# Editing a nanobody against a PadR family transcriptional regulator

Target, a PadR family transcriptional regulator: MTTKILKLTPLTEATYYTLLALNEPLHGYGIIKKVEEMTSGRLILAAGTLYGVLTSLQKYQLIELDHEEEDNKKKKVYRITPLGRDLLDYELRRLEEMVANGKRGVSK

Starting nanobody, numbered sequentially: QVQLVESGGGLVQAGGSLRLSCAASGFTVSSNNIAWYRQAPGKEREWVAAILVVGGETKYADSVKGRFTISRDNAKNTVYLQMNSLKPEDTAVYYCYVAKGDGYWGQGTQVTVSA

Here is the predicted structure of the unmutated complex.
């Protein structure tokens, strides 16, 4: 991973869960529904927030266009790239360290 | 062996009340975000309410806010949905859901609200 990509960390929850949802090809509404389900409704992404996240992730080649659906106003379907998976793995390891240290500090 | 078993559905007049129960096994309700979803005939399944791990915080869809209350009883490992001021548009199969693994759904309980 380049220095540019690492500067995107720590990820917001919106970015983290959008990348994670795109382990399967999804369009915007599908991403919102997937993130809702993964969090049992704790996180419901606003469309504007999602648009900003998708634009940024595409700019850094963390996601890519999988295809466009012609019948549905050319809905864009996205998927995560190998670079996007590397960023998720990096962030997950960072969060695991925080959880481990937090459990020791809080359980006093 | 994660299982969710809903009960308490039935037929009720508009303005009436019902309490749904979700008995959980194979996991602890206090350690997992638990949600209620519902699905009306011909419609997508929609999120209704959740009770969260952190602080037992509760969240509601706008369409039910002020009328429905989600709660849990940790000793019984059970989550409840108290539904008040019921309307015909609340008619649906109600499902309990936990986001462990790929997600686990109960079998559902039918709620029918007559005019």

All structures and binding effects here are computed predictions rather than measurements.

## Trial 1: Tyr97His

Q: Is Tyr97His, in CDR3, predicted to enhance, reduce or preserve affinity?

A: Enhance it, so this becomes the working design. Tyr97 lies against target Glu37 and hydrogen-bonds to its backbone, whereas the smaller histidine only grazes it. Framework Trp47 gains packing against target Ser40, but two more hydrogen bonds disappear: binder Asn33's backbone to target Ser40, and binder Tyr37 to target Glu36. The contacts do not readily explain the gain.

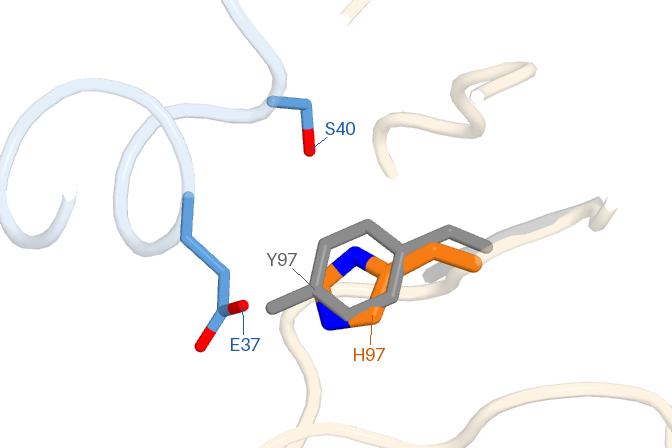
Tyr97His near target Glu37 and Ser40, with the old side chain gray, the new one orange and target residues blue. The close-ups each come from a single predicted structure, whose polar contacts are dashed; a bond that most other predictions lack is treated as absent in the text.

## Trial 2: Asn33Tyr

Q: Following Asn33Tyr, in CDR1, how does predicted binding compare with the working design?

A: It is far worse, and the edit is dropped. Asn33 rests against Ser40, in a target loop, but the tyrosine variant cannot be placed reliably. The ring may be too bulky here.

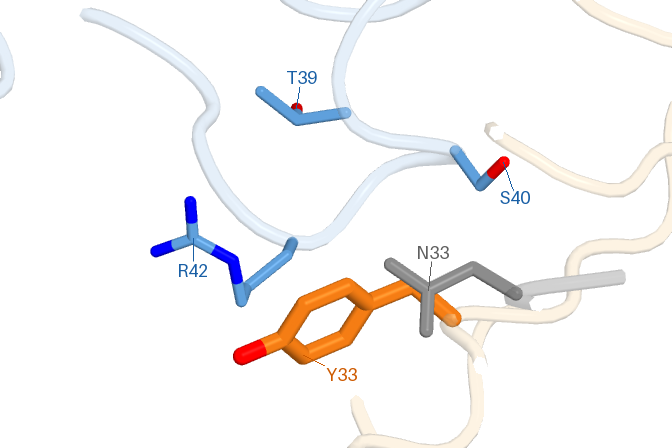
Asn33Tyr near target Thr39, Ser40 and Arg42.

## Trial 3: Ala35Phe

Q: Does Ala35Phe, in CDR1, make the binder less effective in the prediction?

A: Yes, much less, so Ala35 stays. Its methyl group also meets target Ser40, and phenylalanine leaves the binding arrangement uncertain. A ring probably fills space that the target loop needs.

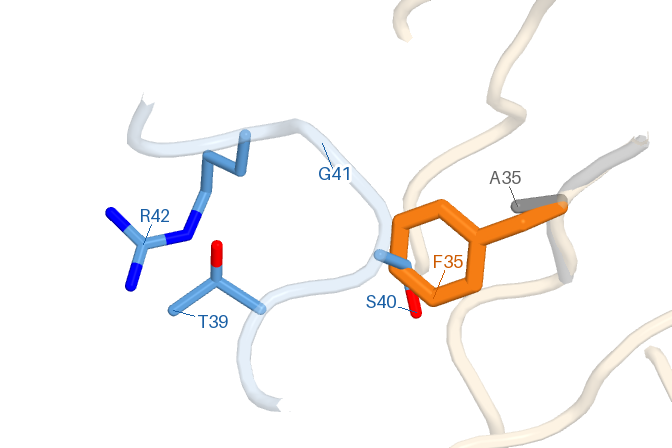
Ala35Phe, laid onto the earlier design's pose, with target Thr39, Ser40, Gly41 and Arg42.

## Trial 4: Ala99Val

Q: Is the CDR3 variant Ala99Val a stronger or weaker predicted binder than the working design?

A: Much weaker, and it is discarded. Ala99 brushes target Glu37, Met38 and Ser40, while valine settles against Met38. That hydrophobic pairing looks reasonable, so the contacts leave the loss unexplained.

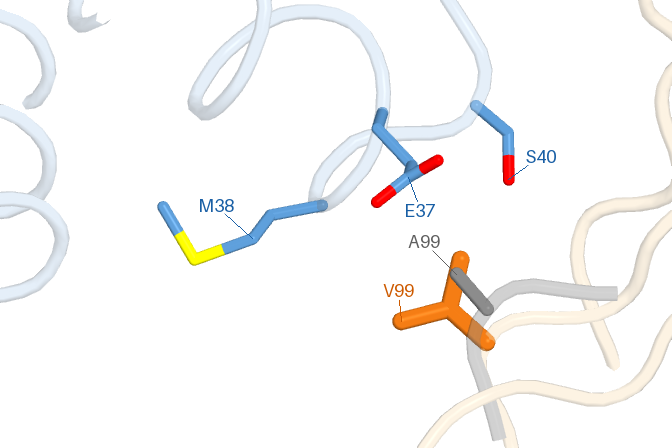
Ala99Val near target Glu37, Met38 and Ser40.

## Trial 5: Lys59Arg

Q: Might the CDR2 variant Lys59Arg be expected to bind more poorly?

A: No, predicted binding is similar, and Lys59 stays. Lysine lies along target Arg42, which the new arginine only skims. Keeping a long, positively charged side chain may be what makes the swap tolerable.

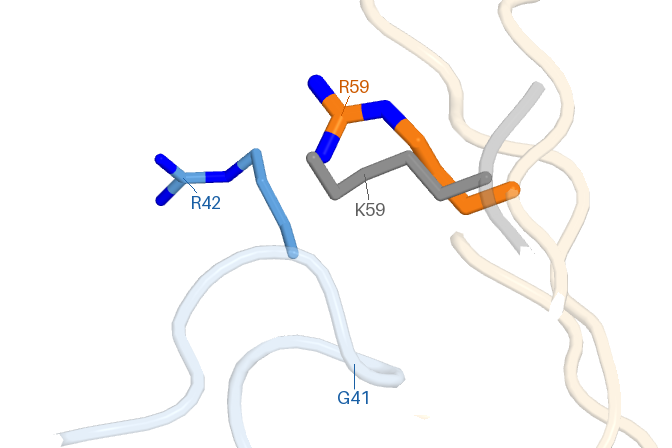
Lys59Arg near target Gly41 and Arg42.

## Trial 6: Asn33Lys

Q: Is Asn33Lys predicted to enhance, reduce or preserve affinity?

A: Reduce it sharply, so it is dropped. Asparagine contacts target Ser40, but lysine yields no dependable complex. Tyrosine and lysine differ chemically yet both exceed asparagine in size, suggesting limited room.

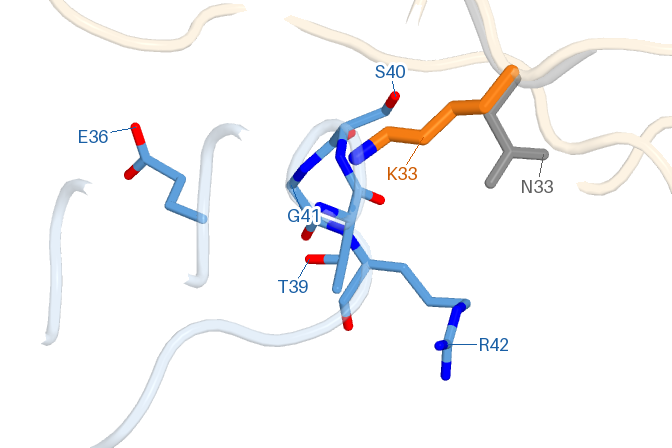
Asn33Lys, laid onto the earlier design's pose, with target Glu36, Thr39, Ser40, Gly41 and Arg42.

## Trial 7: Leu52Ile and His97Asp

Q: Following Leu52Ile in CDR2 and His97Asp in CDR3, how does predicted binding compare?

A: It is far worse, and neither edit is kept. Leu52 leans on target Arg42 and His97 grazes target Glu37, while the variant's placement is uncertain. Aspartate could repel Glu37, or isoleucine's branch near the backbone could fit poorly. The trial cannot separate these possibilities.

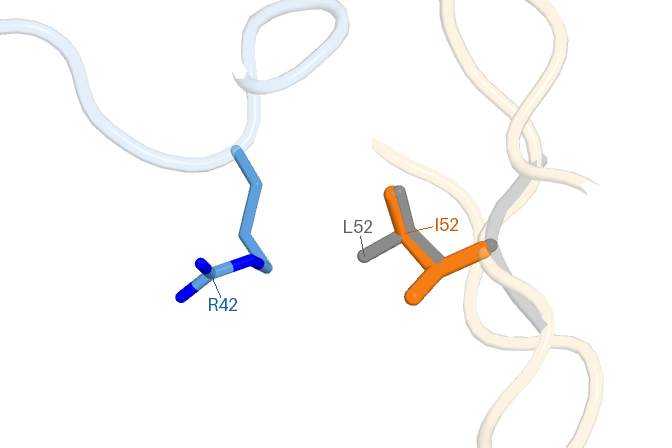
Leu52Ile, laid onto the earlier design's pose, with target Arg42.

## Trial 8: Leu52Phe and Val54Pro

Q: Do Leu52Phe and Val54Pro, both in CDR2, make the binder less effective in the prediction?

A: No, more effective, and both join the working design. Leucine meets target Arg42, whereas phenylalanine covers Ser40 as well. Neither valine nor proline at 54 makes steady target contact. Binder Lys59 trades its packing against Arg42 for hydrogen bonds to the backbones of target Gly41 and Arg42, and binder Trp47 loses touch with target Ile44.

An aromatic face suits arginine's flat, charged group, and proline may stiffen CDR2, but neither edit can be credited alone.

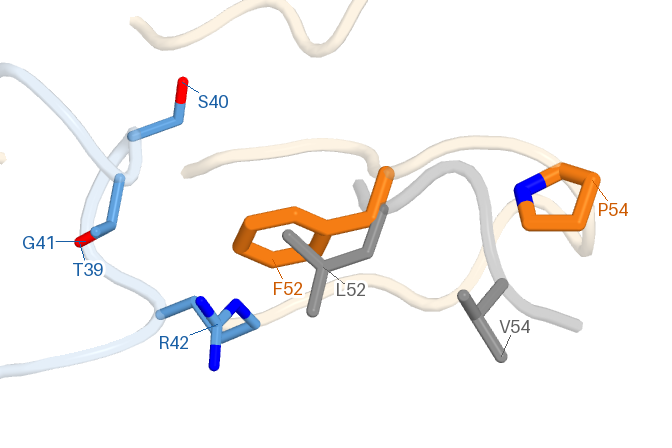
Leu52Phe and Val54Pro with target Thr39, Ser40, Gly41 and Arg42.

## Trial 9: Ala50Phe

Q: Is the CDR2 variant Ala50Phe a stronger or weaker predicted binder?

A: Much weaker, so Ala50 stays. Alanine sits against target Ser40, and phenylalanine leaves no trustworthy fit. As at binder position 35, the ring probably crowds the loop.

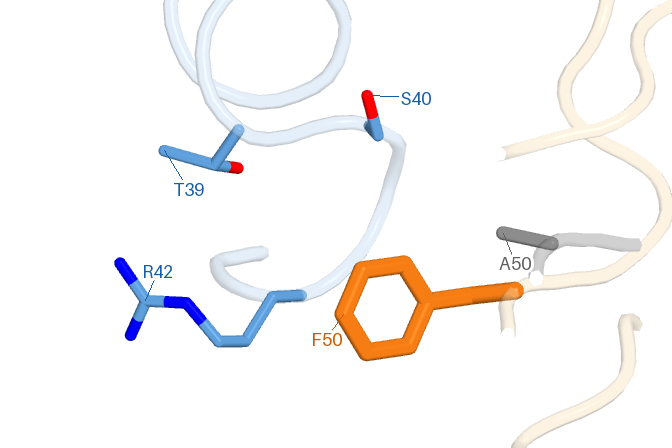
Ala50Phe near target Thr39, Ser40 and Arg42.

## Trial 10: Ala50Gln

Q: Might the Ala50Gln variant be expected to bind more poorly?

A: Yes, far poorer binding is expected, and the edit is dropped. Glutamine could in principle hydrogen-bond to target Ser40, where alanine simply rests, but no reliable complex emerges. With polar and aromatic replacements both faring badly, size is the likely problem.

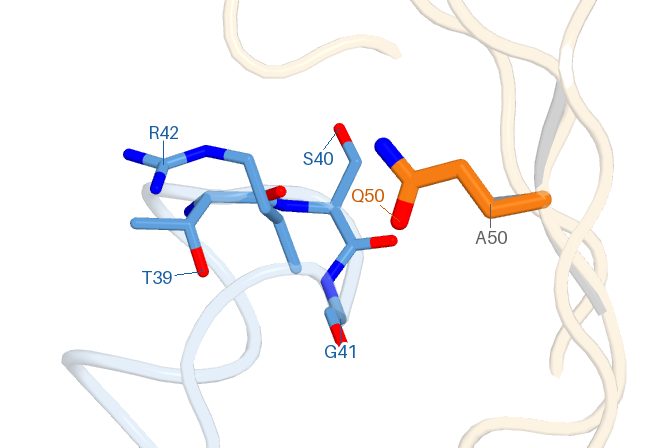
Ala50Gln, laid onto the earlier design's pose, with target Thr39, Ser40, Gly41 and Arg42.

## Trial 11: Ala99Leu

Q: Is Ala99Leu predicted to enhance, reduce or preserve affinity?

A: Reduce it greatly, so it is discarded. Ala99 now sits against target Met38, and the leucine variant cannot be positioned with confidence. Together with valine, this suggests that extra hydrophobic bulk is not sufficient here.

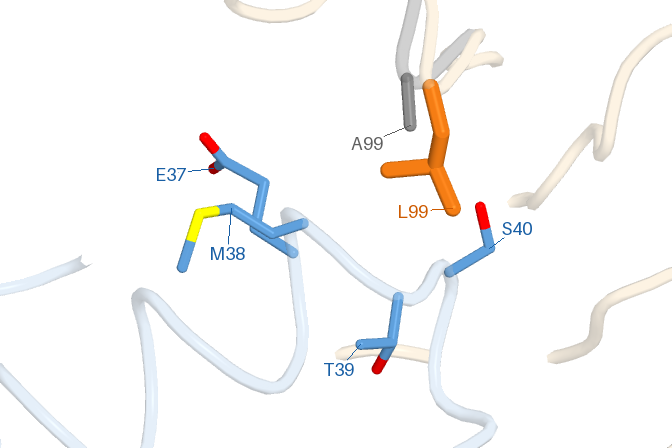
Ala99Leu, laid onto the earlier design's pose, with target Glu37, Met38, Thr39 and Ser40.

## Trial 12: Lys59Leu

Q: Following Lys59Leu, how does predicted binding compare with the working design?

A: It is far worse, so Lys59 stays. Lysine hydrogen-bonds to the backbones of target Gly41 and Arg42, while leucine leaves the complex unresolved. Unlike lysine and the tolerated arginine, leucine has no side-chain hydrogen-bond donor, which plausibly explains the loss.

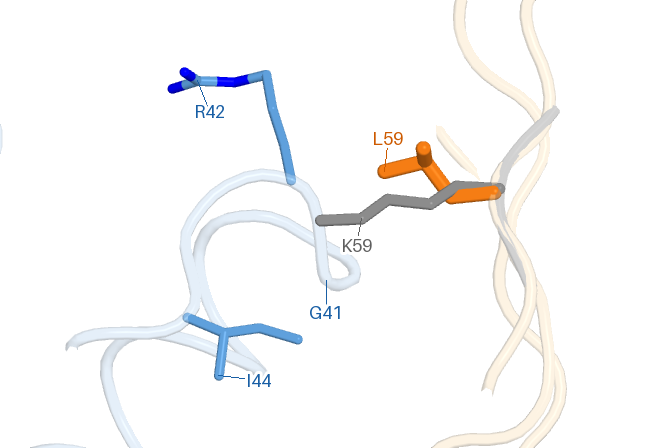
Lys59Leu, laid onto the earlier design's pose, with target Gly41, Arg42 and Ile44.

## Trial 13: Ala99Tyr

Q: Does Ala99Tyr make the binder less effective in the prediction?

A: No, more effective, and it joins the working design. Alanine contacts target Met38, whereas tyrosine spans both Glu37 and Met38 on the target helix. Binder Tyr37 also regains its hydrogen bond to target Glu36. Given the valine and leucine results, shape may matter more than size: a flat ring can lie along the helix as branched side chains may not.

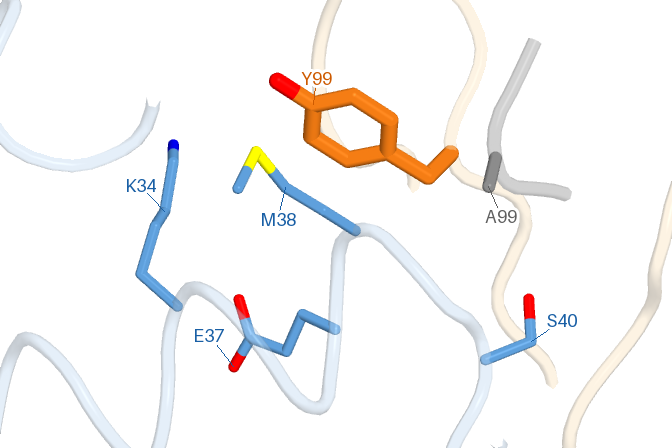
Ala99Tyr near target Lys34, Glu37, Met38 and Ser40.

## Trial 14: Tyr99Glu

Q: Is the Tyr99Glu variant a stronger or weaker predicted binder?

A: Much weaker, so Tyr99 stays. Its ring covers target Glu37 and Met38, while glutamate gives no credible placement. Losing the ring and bringing a negative charge near Glu37 could both contribute.

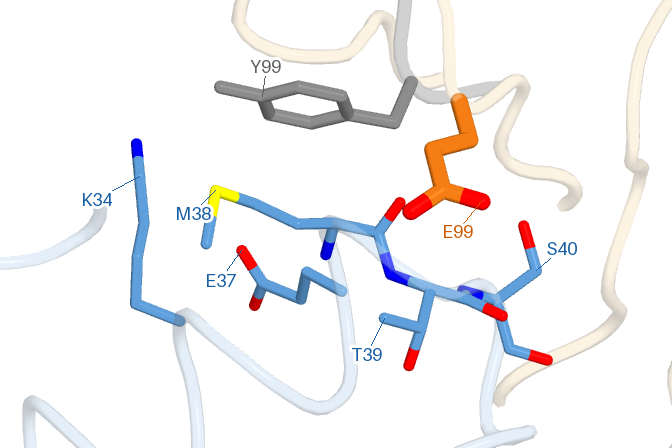
Tyr99Glu, laid onto the earlier design's pose, with target Lys34, Glu37, Met38, Thr39 and Ser40.

## Trial 15: Tyr99Leu and Asp102Gly

Q: Might a variant with Tyr99Leu and Asp102Gly, both in CDR3, be expected to bind more poorly?

A: Yes, far more poorly, and both edits are dropped. Tyr99 lies across target Glu37 and Met38, Asp102 has no lasting target contact, and the variant's fit is uncertain. Leucine at 99 already fares badly without the glycine in trial 11, making it the likelier cause.

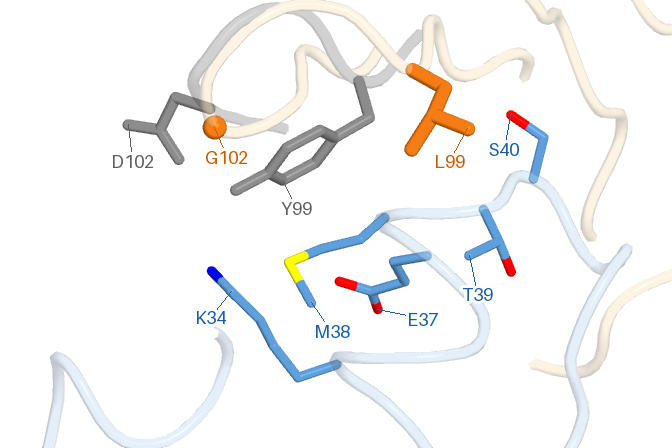
Tyr99Leu and Asp102Gly, laid onto the earlier design's pose, with target Lys34, Glu37, Met38, Thr39 and Ser40.

## Trial 16: Asn33Ser

Q: Is Asn33Ser predicted to enhance, reduce or preserve affinity?

A: Roughly preserve it, and Asn33 stays. Asparagine now lightly touches target Thr39 and Ser40, and serine only Ser40. Binder Phe52 gains contact with target Gly41, but two hydrogen bonds go: binder Arg45's backbone to target Lys33, and binder Lys59 to target Arg42's backbone. Tolerance of serine fits the idea that this position needs a small residue.

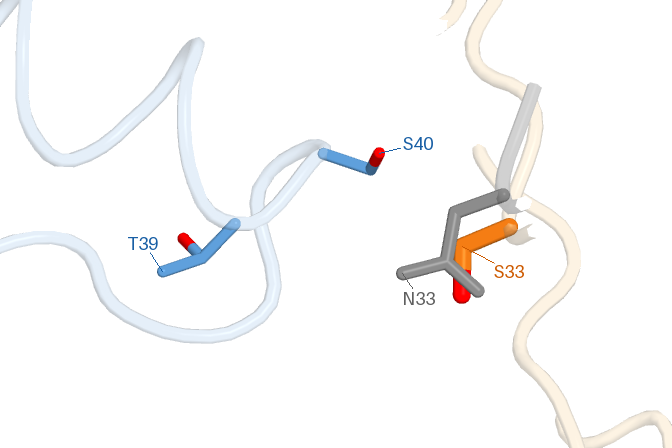
Asn33Ser near target Thr39 and Ser40.

## Trial 17: Asp102Ser

Q: Following Asp102Ser, how does predicted binding compare with the working design?

A: It is comparable, and Asp102 stays. Neither side chain steadily contacts the target, although framework Trp105 loses its contact with target Glu37. The charge at 102 appears to matter little.

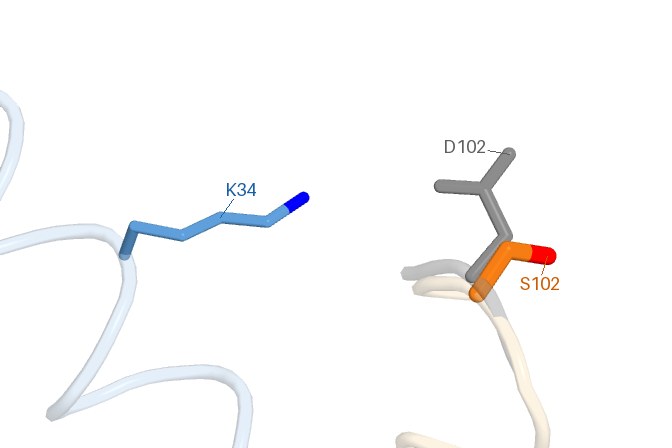
Asp102Ser with target Lys34.

## What this target wants from a binder

The best design carries Tyr97His, Leu52Phe, Val54Pro and Ala99Tyr. It is predicted to bind far better than the starting nanobody, with moderate confidence in the modelled interface.

Final sequence: QVQLVESGGGLVQAGGSLRLSCAASGFTVSSNNIAWYRQAPGKEREWVAAIFVPGGETKYADSVKGRFTISRDNAKNTVYLQMNSLKPEDTAVYYCHVYKGDGYWGQGTQVTVSA

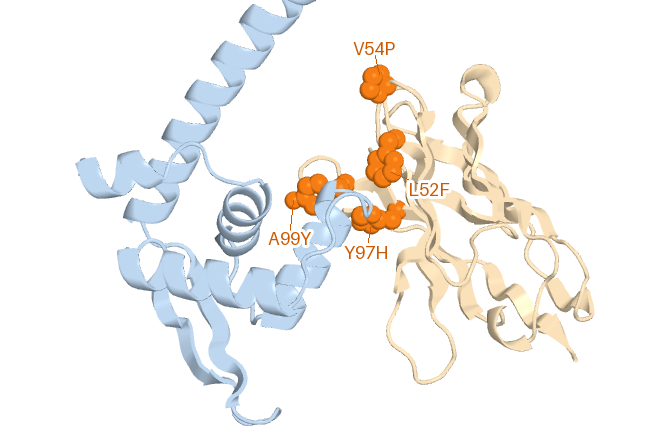
The final complex, with the target pale blue, the binder pale orange and side chains that differ from the start as orange spheres.

At the target's Ser40–Arg42 loop, the predictions favor small binder residues close in: alanine at 35 and 50, and asparagine or serine at 33. Around them, binder Trp47 and Phe52 provide aromatic cover, though Phe52 improves the prediction only in a trial shared with Pro54. Position 59 appears to need a long hydrogen-bond donor, such as lysine, to reach the loop's backbone.

Along the target helix, the predictions favor tyrosine at binder position 99, across Glu37 and Met38, and histidine over tyrosine at 97, beside Glu37. The binder's framework contributes too, though its role is untested by edits: Trp105 contacts target Glu37, Tyr37 hydrogen-bonds to target Glu36, Glu44 to target Tyr29, and Arg45's backbone to target Lys33.

The predictions argue against bulk at binder positions 33, 35 and 50, leucine at 59, and valine, leucine or glutamate at 99. Aspartate at 97 is also suspect, though it is never tried alone.